# Fitting an antibody to a patch of mixed chemistry

A surface that mixes greasy side chains, charges and exposed backbone asks a binder to cover the first while finding partners for the rest. This site on the Cytophaga UPF0102 protein CHU_0465 spreads all three across strands and helices. The binder is an antibody Fv.

Target: MEHIQKGIAGEQKACAFLEQQGYKIIEKNLRIGKGEIDLIAVHNNCMCFIEVKYRKHNRYGFPEEFVTQKKLLKIQETAEAYIYTVNWQGRIRFDVVAITGEELPVHLMDVTL

Starting design: VH: EVQLEQSGAELMKPGASVKISCKATGYDYTDHYLEWIKQRPGHSLEWIGEIGVGKGYIYYNEKVKGKVTFTADASSNTAYMQLSSLTSEDSAVYYCARYTVSSSYWGQGTTLTVSS VL: DIELTQSPATLSVTPGDSVSLSCRASQSVDPFLHWYQQKSHESPRLLIKYATQLESGIPSRFSGSGSGTDFTLSINSVETEDFGVYFCQQRFGTPPTFGGGTKLDIK

This is the structural model for those sequences.
């Protein structure tokens, strides 16, 4: 992979993985104000706000270590704005999908505290 | 102000290839996804696919697999769609568009005519 | 792919009439249903997003309603500039798809 490592493999793999699991991808690279959300998907009337992480190697830490409380709060603010904008009435959830090289994606559901 | 300006009409022979451009002004292509849509005369709109340059995302509708290739040139803020092995079924108006939660912007369309 | 069926195919009206255009989805897409207008020789223009929300700059005589699989675009007191083709679009998953369109003609 000569230079496209910013998210080509990560986001495309995450979308394919989630679609295979029955998720409907609603938004990619959402931006509202200063907030950003990598993916928004719906599954079983639950809207999932998804952070995609791409790592070269699977190390002893899990992708959750990347999600600070400050980042979680920003994601929640952005999600609230989106929910209001589309008038979503169903359940919501915050997830991480981690991509490590050629391994199967790891889907960490419900990562809020 | 966001504007999408497409290249002009093309008259092509069967079997050839053509590249249609879409130049954006008023925003950075690397921050947004750009979509391509086909409309044959007397038919509805068909989504061809999308490119997210800053995220390295490319998705082609399964119906056009092998027909189209998306590229972009960040230095000129221009996206391209190449159609290969042209047939009369490729004769259509092609649009580029930018969809966001807050807005929808469309290019003016590029008419492609493929005839013997 | 999620199919969208629009009816009627053509609707002939006189300016001042009020009309409703139907869009039915093969499965629930709520609220990810959008409406576009396309005039002759022009690109599509977004009118209604997320089933009910009027796009900025669109006259208030346009409104959207419906939920689940059944959606309606309403035009209160049609004006001459409203004649053209109207498409619904769903963006519930990939690929987005469009309905076949309803042509609004002058009687």
């Amino acid at each position: 992979m000569e230079h496209i490592q910013k998210g080509i493999a990560g986001e495309q793999k995450a979308c394919a993985f989630l679609e295979q699991q029955g998720y409907k991808i609603i938004e990619k690279n959402l931006r509202i104000g200063k907030g950003e959300i990598d993916l928004i998907a719906v599954h079983n009337n639950c809207m999932c706000f998804i952070e995609v992480k791409y790592r070269k190697h699977n190390r002893y830490g899990f992708p959750e270590e990347f999600v600070t409380q400050k980042k979680l709060l920003k994601i929640q603010e952005t999600a609230e704005a989106y929910i209001y904008t589309v008038n979503w009435q169903g359940r919501i959830r915050f997830d991480v999908v981690a991509i490590t090289g050629e391994e199967l994606p790891v889907h960490l559901m419900d990562v809020t505290l | 102000e966001v504007q999408l300006e497409q290249s002009g009409a093309e008259l092509m022979k069967p079997g050839a290839s053509v590249k249609i451009s879409c130049k954006a002004t008023g925003y950075d292509y690397t921050d947004h996804y750009l979509e391509w849509i086909k409309q044959r005369p007397g038919h509805s709109l068909e989504w061809i696919g999308e490119i997210g340059v800053g995220k390295g995302y490319i998705y082609y509708n399964e119906k056009v697999k092998g027909k189209v290739t998306f590229t972009a040139d960040a230095s000129s803020n221009t996206a391209y769609m190449q159609l290969s092995s042209l047939t009369s079924e490729d004769s259509a108006v092609y649009y580029c568009a930018r969809y966001t939660v807050s807005s929808s912007y469309w290019g003016q369309g590029t008419t492609l005519t493929v005839s013997s | 792919d999620i199919e969208l069926t629009q009816s009627p195919a053509t609707l002939s009206v006189t300016p001042g009439d009020s009309v409703s255009l139907s869009c039915r989805a093969s499965q629930s897409v709520d609220p990810f249903l959008h409406w576009y207008q396309q005039k002759s020789h022009e690109s599509p223009r977004l009118l209604i997003k997320y089933a009910t929300q009027l796009e900025s700059g669109i006259p208030s005589r346009f409104s959207g309603s419906g939920s689940g699989t059944d959606f309606t675009l309403s035009i209160n007191s049609v004006e001459t500039e409203d004649f053209g083709v109207y498409f619904c679009q769903q963006r519930f998953g990939t690929p987005p798809t469009f309905g076949g369109g309803t042509k609004l003609d002058i009687k």

Every structure and outcome here is computed, and nothing is measured. Numbering is sequential along each chain. Binder residues carry VH or VL, and the others are the target's. Each round edits the parent, the best design so far.

## Round 1

Problem: Should VH Tyr57 to Ser with VL Phe92 to Gln bind worse than the parent?

Solution: Yes, far worse, by prediction. In the parent, VH Tyr57 rests against Glu11, Gln12 and Lys28, while VL Phe92 covers Lys24, Ile26 and Val42. The variant has no reliable pose. Losing either ring could be responsible.

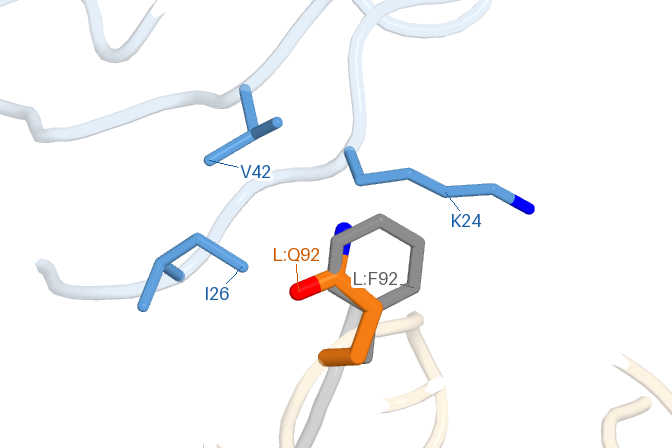
VL Phe92 to Gln, overlaid on the parent's pose near Lys24, Ile26 and Val42, with the old side chain gray, the new orange and the target blue. In every panel, a dashed line is a polar contact in that particular model; the text goes by what most predictions agree on, which may be fewer bonds.

## Round 2

Problem: Could VH Tyr33 to Arg, VL Phe32 to Ile and VL Gly93 to Ala tighten the hold?

Solution: No, the predicted hold is far looser. VH Tyr33 hydrogen-bonds to Glu11, VL Phe32 meets Ile26, and VL Gly93 pairs backbone to backbone with Ile25. The variant cannot be placed confidently, and no single edit can be blamed.

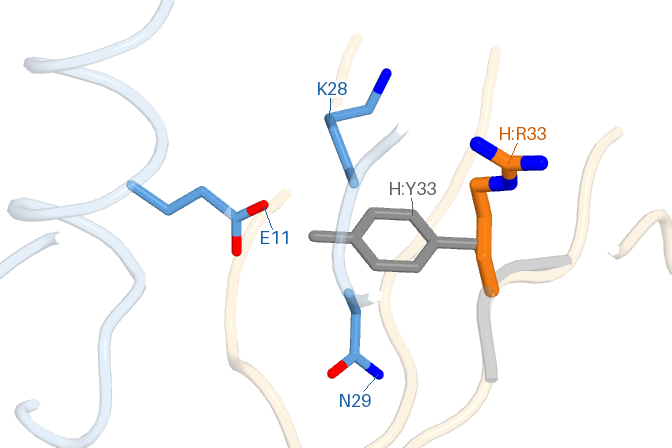
VH Tyr33 to Arg, overlaid on the parent's pose near Glu11, Lys28 and Asn29.

## Round 3

Problem: Where do VL Pro31 to Val, VL Arg91 to Asn and VL Phe92 to Leu land the design?

Solution: Far below the parent in predicted binding. VL Pro31 lies against Val86 and Trp88, and VL Arg91 grazes Ile26. Removing the VL Phe92 ring may matter, but no dependable pose shows this.

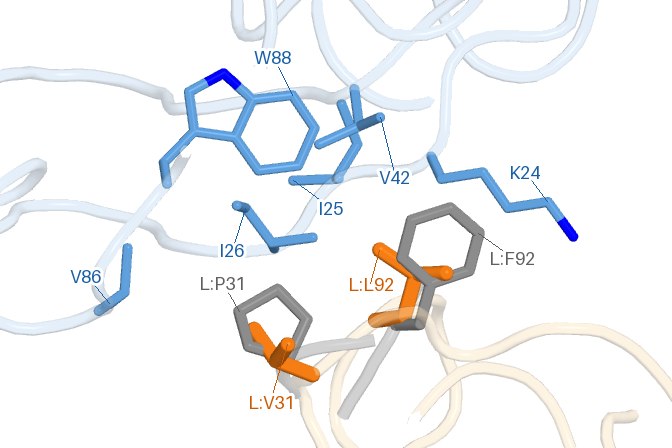
VL Phe92 to Leu and VL Pro31 to Val, with Lys24, Ile26, Val42, Val86 and Trp88.

## Round 4

Problem: What is the likely effect of VH Tyr99 to His?

Solution: A predicted gain in binding, so the edit is kept. Tyrosine only brushes Glu27, and histidine makes no lasting contact. Elsewhere, VL Phe32 gains Val86 and VH Lys55 loses Asn29. The benefit may be indirect.

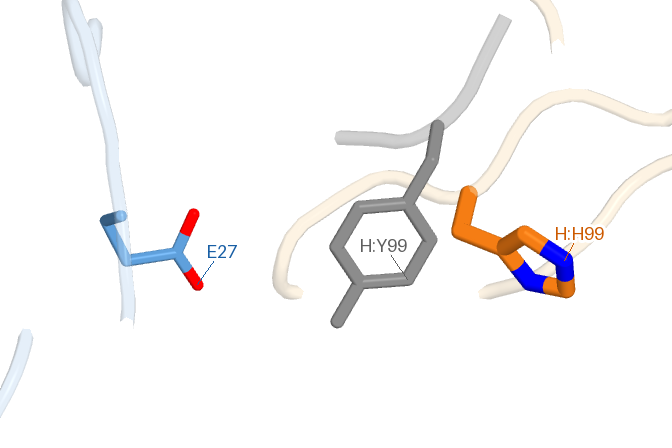
VH Tyr99 to His, with Glu27.

## Round 5

Problem: Can VH Val101 to Tyr with VL Tyr50 to Gln out-bind the parent?

Solution: No, it is predicted to fall far short. VH Val101 sits against helix residues Tyr82 and Thr85, and VL Tyr50 against Val86. No trustworthy pose emerges. Crowding by the new ring or loss of the old one could explain it.

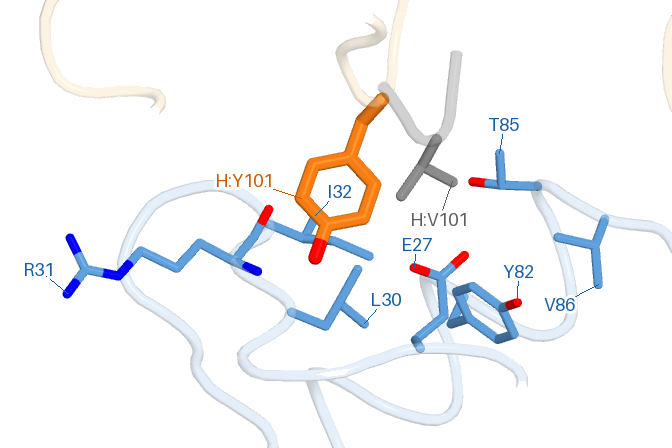
VH Val101 to Tyr, overlaid on the parent's pose near Leu30, Tyr82 and Thr85.

## Round 6

Problem: Should VH Tyr57 to Asp bind worse than the parent?

Solution: Yes, predicted binding is far worse. The parent's ring lies on Ile8 and Gln12, and this edit alone leaves the pose uncertain. A short acid probably cannot cover that helix surface, and Glu11 may repel it.

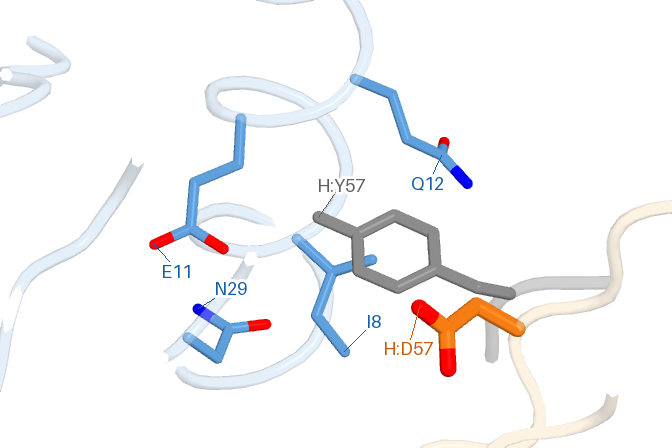
VH Tyr57 to Asp, overlaid on the parent's pose near Ile8, Glu11 and Gln12.

## Round 7

Problem: Could VH Tyr33 to Asp give a tighter hold?

Solution: No, the modelled hold stays similar, and the parent stays. Here tyrosine only skims Lys28 and Asn29, so there may be little to lose. Aspartate still brushes Lys28, and VH Lys55 regains Asn29.

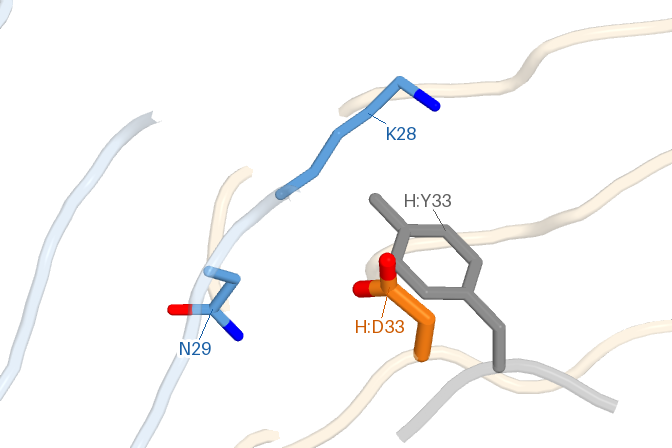
VH Tyr33 to Asp, with Lys28 and Asn29.

## Round 8

Problem: Where does a variant with VH Tyr33 to Phe, VH Val101 to Thr and VL Tyr50 to Phe land?

Solution: Far below the parent, as computed, with no settled pose. Two rings lose hydroxyls, while a hydroxyl replaces a methyl beside Tyr82 and Thr85. Since VH position 33 tolerates aspartate, suspicion leans toward the other two edits.

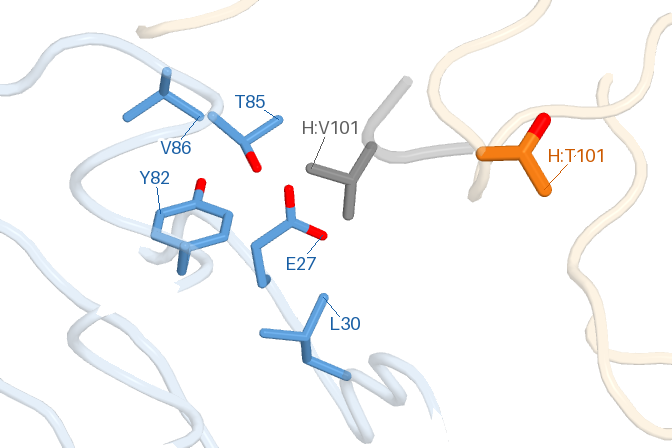
VH Val101 to Thr, overlaid on the parent's pose near Leu30, Tyr82 and Thr85.

## Round 9

Problem: What is VH Asp28 to Thr likely to do?

Solution: No real change is predicted, and the edit is dropped. Neither side chain steadily touches the target, which probably explains why removing the charge matters little.

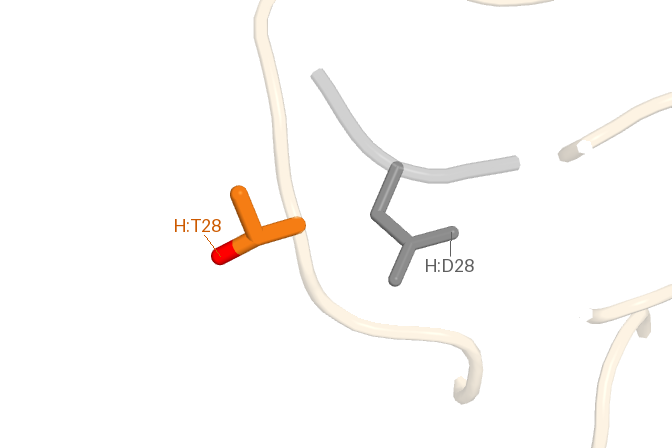
VH Asp28 to Thr, with no target residue close enough to draw.

## Round 10

Problem: Can VH Tyr57 to Lys with VL Gln27 to Glu out-bind the parent?

Solution: No, it falls far short in the prediction. Lysine trades the ring's packing on Ile8 and Gln12 for a salt bridge to Glu11 and a hydrogen bond to Asn29. VL Glu27 turns a faint contact with Lys24 into a salt bridge, and the pose shifts. Charges must shed water to pair, so they may not repay lost packing.

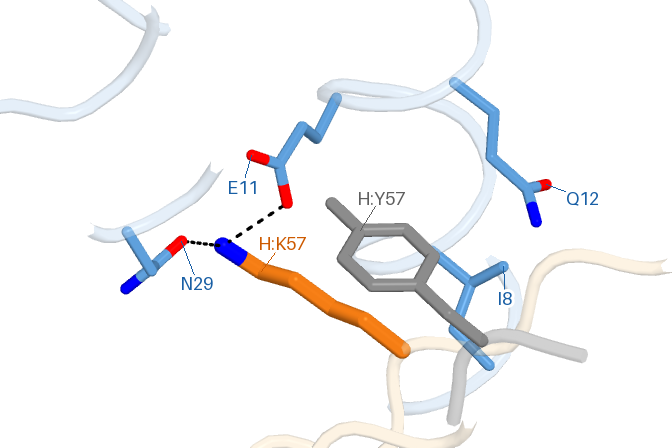
VH Tyr57 to Lys, with Ile8, Glu11, Gln12 and Asn29.

## Round 11

Problem: Should VH Ser102 to Asp with VL Pro96 to Arg bind worse than the parent?

Solution: No, it is expected to bind better, and both edits carry forward. Neither old residue has a steady contact. VH Asp102 grazes Thr85, while VL Arg96 hydrogen-bonds to the Ile26 backbone. That bond may outweigh repulsion from nearby Lys28, though neither edit is tested alone.

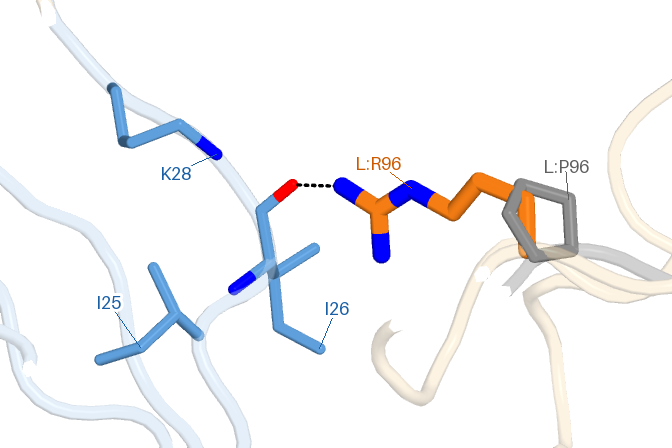
VL Pro96 to Arg, with Ile25, Ile26 and Lys28.

## Round 12

Problem: Could VH Tyr33 to Asp, VL Phe92 to Ile and VL Arg96 to Tyr tighten the hold?

Solution: No, the computed hold is looser. VH Asp33 loses this parent's hydrogen bond to Asn29. VL Ile92 keeps Lys24 and Ile26 but misses Val42, and VL Tyr96 gives up the backbone bond to Ile26. Any of these losses could contribute.

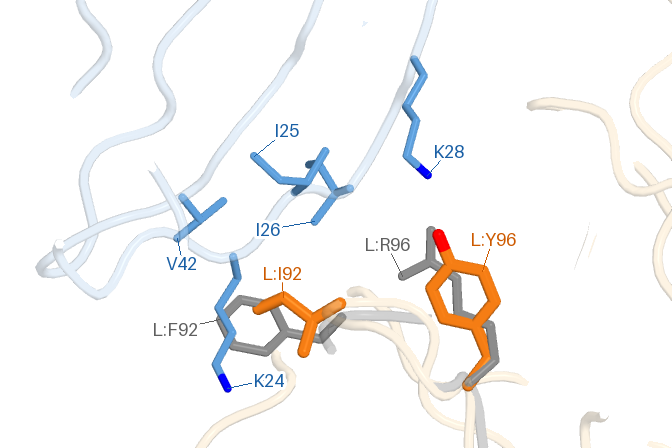
VL Phe92 to Ile and VL Arg96 to Tyr, with Lys24, Ile26, Lys28 and Val42.

## Round 13

Problem: Where do VH Tyr57 to Glu, VH Ile58 to Leu and VL Phe92 to Tyr leave the design?

Solution: Far below the parent in predicted binding, without a reliable pose. VH Tyr57 covers Gln12, Cys15 and Lys28, the VH Ile58 backbone bonds to Gln12, and VL Phe92 covers its strand patch. An acid replacing VH Tyr57 echoes round 6 and may suffice.

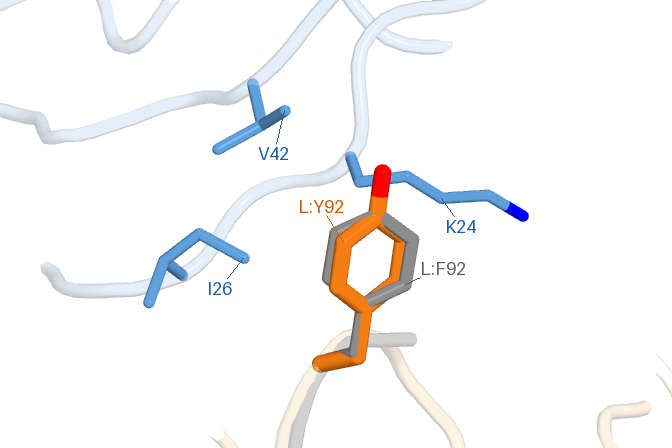
VL Phe92 to Tyr, overlaid on the parent's pose near Lys24, Ile26 and Val42.

## Round 14

Problem: What is the likely effect of VL Asp30 to Ser?

Solution: Predicted binding hardly changes, so the parent stands. Both residues merely brush Trp88, suggesting that the charge contributes little.

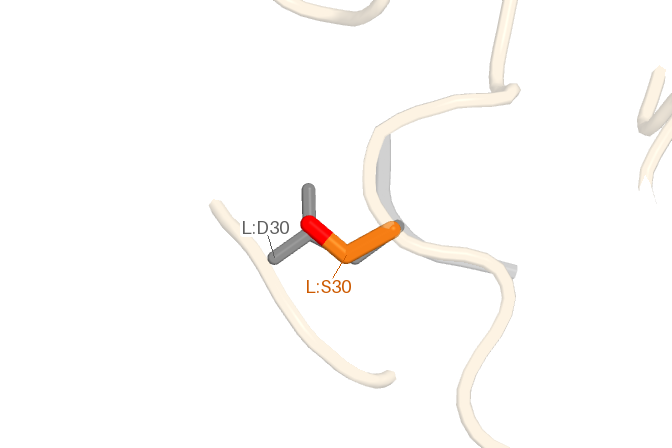
VL Asp30 to Ser, with no target residue close enough to draw.

## Round 15

Problem: Can a variant with VH His32 to Tyr, VH Gly52 to Asn and VL Pro31 to Ile out-bind the parent?

Solution: Yes, it is predicted to, and it becomes the parent. VH Tyr32 loses a faint contact with Arg31, VH Asn52 newly brushes Asn29, and VL Ile31 keeps Val86 and Trp88. The pose shifts: VH Tyr29 gains packing on Arg31, VH Tyr33 on Glu11 and VH Tyr57 on Ala9. Meanwhile VH Tyr57 leaves Lys28, and VL Phe32 leaves Met47 and Val86. The gain may come from this overall reseating.

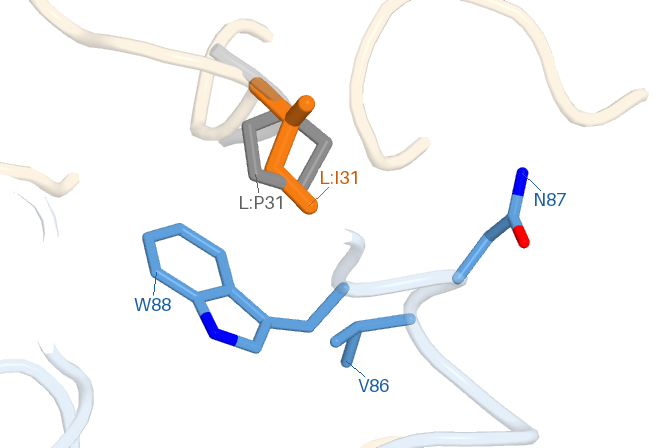
VL Pro31 to Ile, with Val86, Asn87 and Trp88.

## Round 16

Problem: Should VL Tyr50 to Phe with VL Arg91 to Phe bind worse than the parent?

Solution: Yes, far worse, as modelled. VL Phe50 still meets Val86, and VL Phe91 grazes Ile25 as well as Ile26. But the pose moves. Although VH Asp31 gains Arg31, VH Tyr29 loses it, VH Tyr33 loses its packing on Glu11, and VL Arg96 loses a bond to the Ile25 backbone. Either removed polar group may help position the loops.

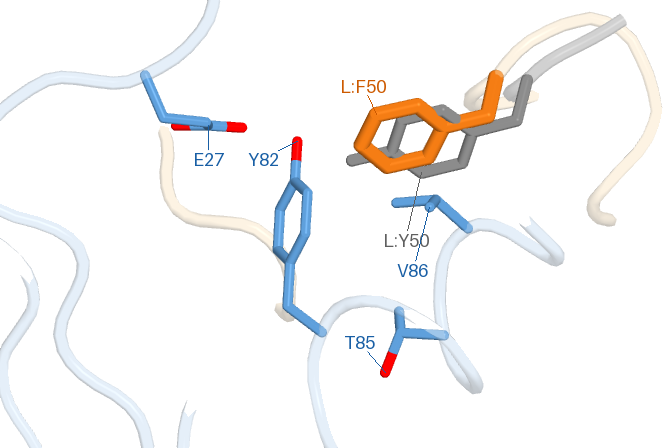
VL Tyr50 to Phe, with Glu27, Tyr82, Thr85 and Val86.

## What the target wants

The best design comes from round 15 and is predicted to bind far better than the start. It carries VH His32 to Tyr, VH Gly52 to Asn, VH Tyr99 to His, VH Ser102 to Asp, VL Pro31 to Ile and VL Pro96 to Arg.

Final design: VH: EVQLEQSGAELMKPGASVKISCKATGYDYTDYYLEWIKQRPGHSLEWIGEINVGKGYIYYNEKVKGKVTFTADASSNTAYMQLSSLTSEDSAVYYCARHTVDSSYWGQGTTLTVSS VL: DIELTQSPATLSVTPGDSVSLSCRASQSVDIFLHWYQQKSHESPRLLIKYATQLESGIPSRFSGSGSGTDFTLSINSVETEDFGVYFCQQRFGTPRTFGGGTKLDIK

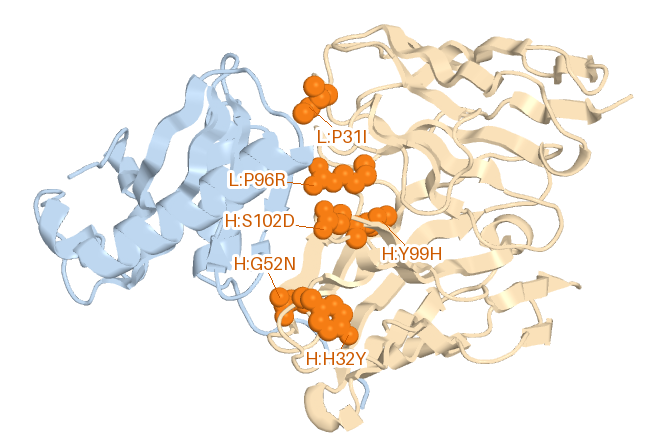
The final complex, with the target pale blue, the binder pale orange and side chains changed from the start as orange spheres.

The predictions most clearly favor tyrosine at VH 57, against the helix bearing Glu11 and Gln12. On evidence from combined edits, they also favor phenylalanine at VL 92 over Ile26 and Val42, compact nonpolar valine at VH 101, and tyrosine at VL 50 and isoleucine at VL 31 beside Val86. Among polar contacts, the favored design has VL Arg96 donating hydrogen bonds to the Ile25 and Ile26 backbone, and the unedited VH Glu50 pairing with Lys28.

VH 28 and VL 30 tolerate the edits tried. The predictions argue against trading the rings at VH 57 and VL 92 for polar or charged side chains, even when a salt bridge forms, and against assuming that conservative edits at VH 101 or VL 50 are safe.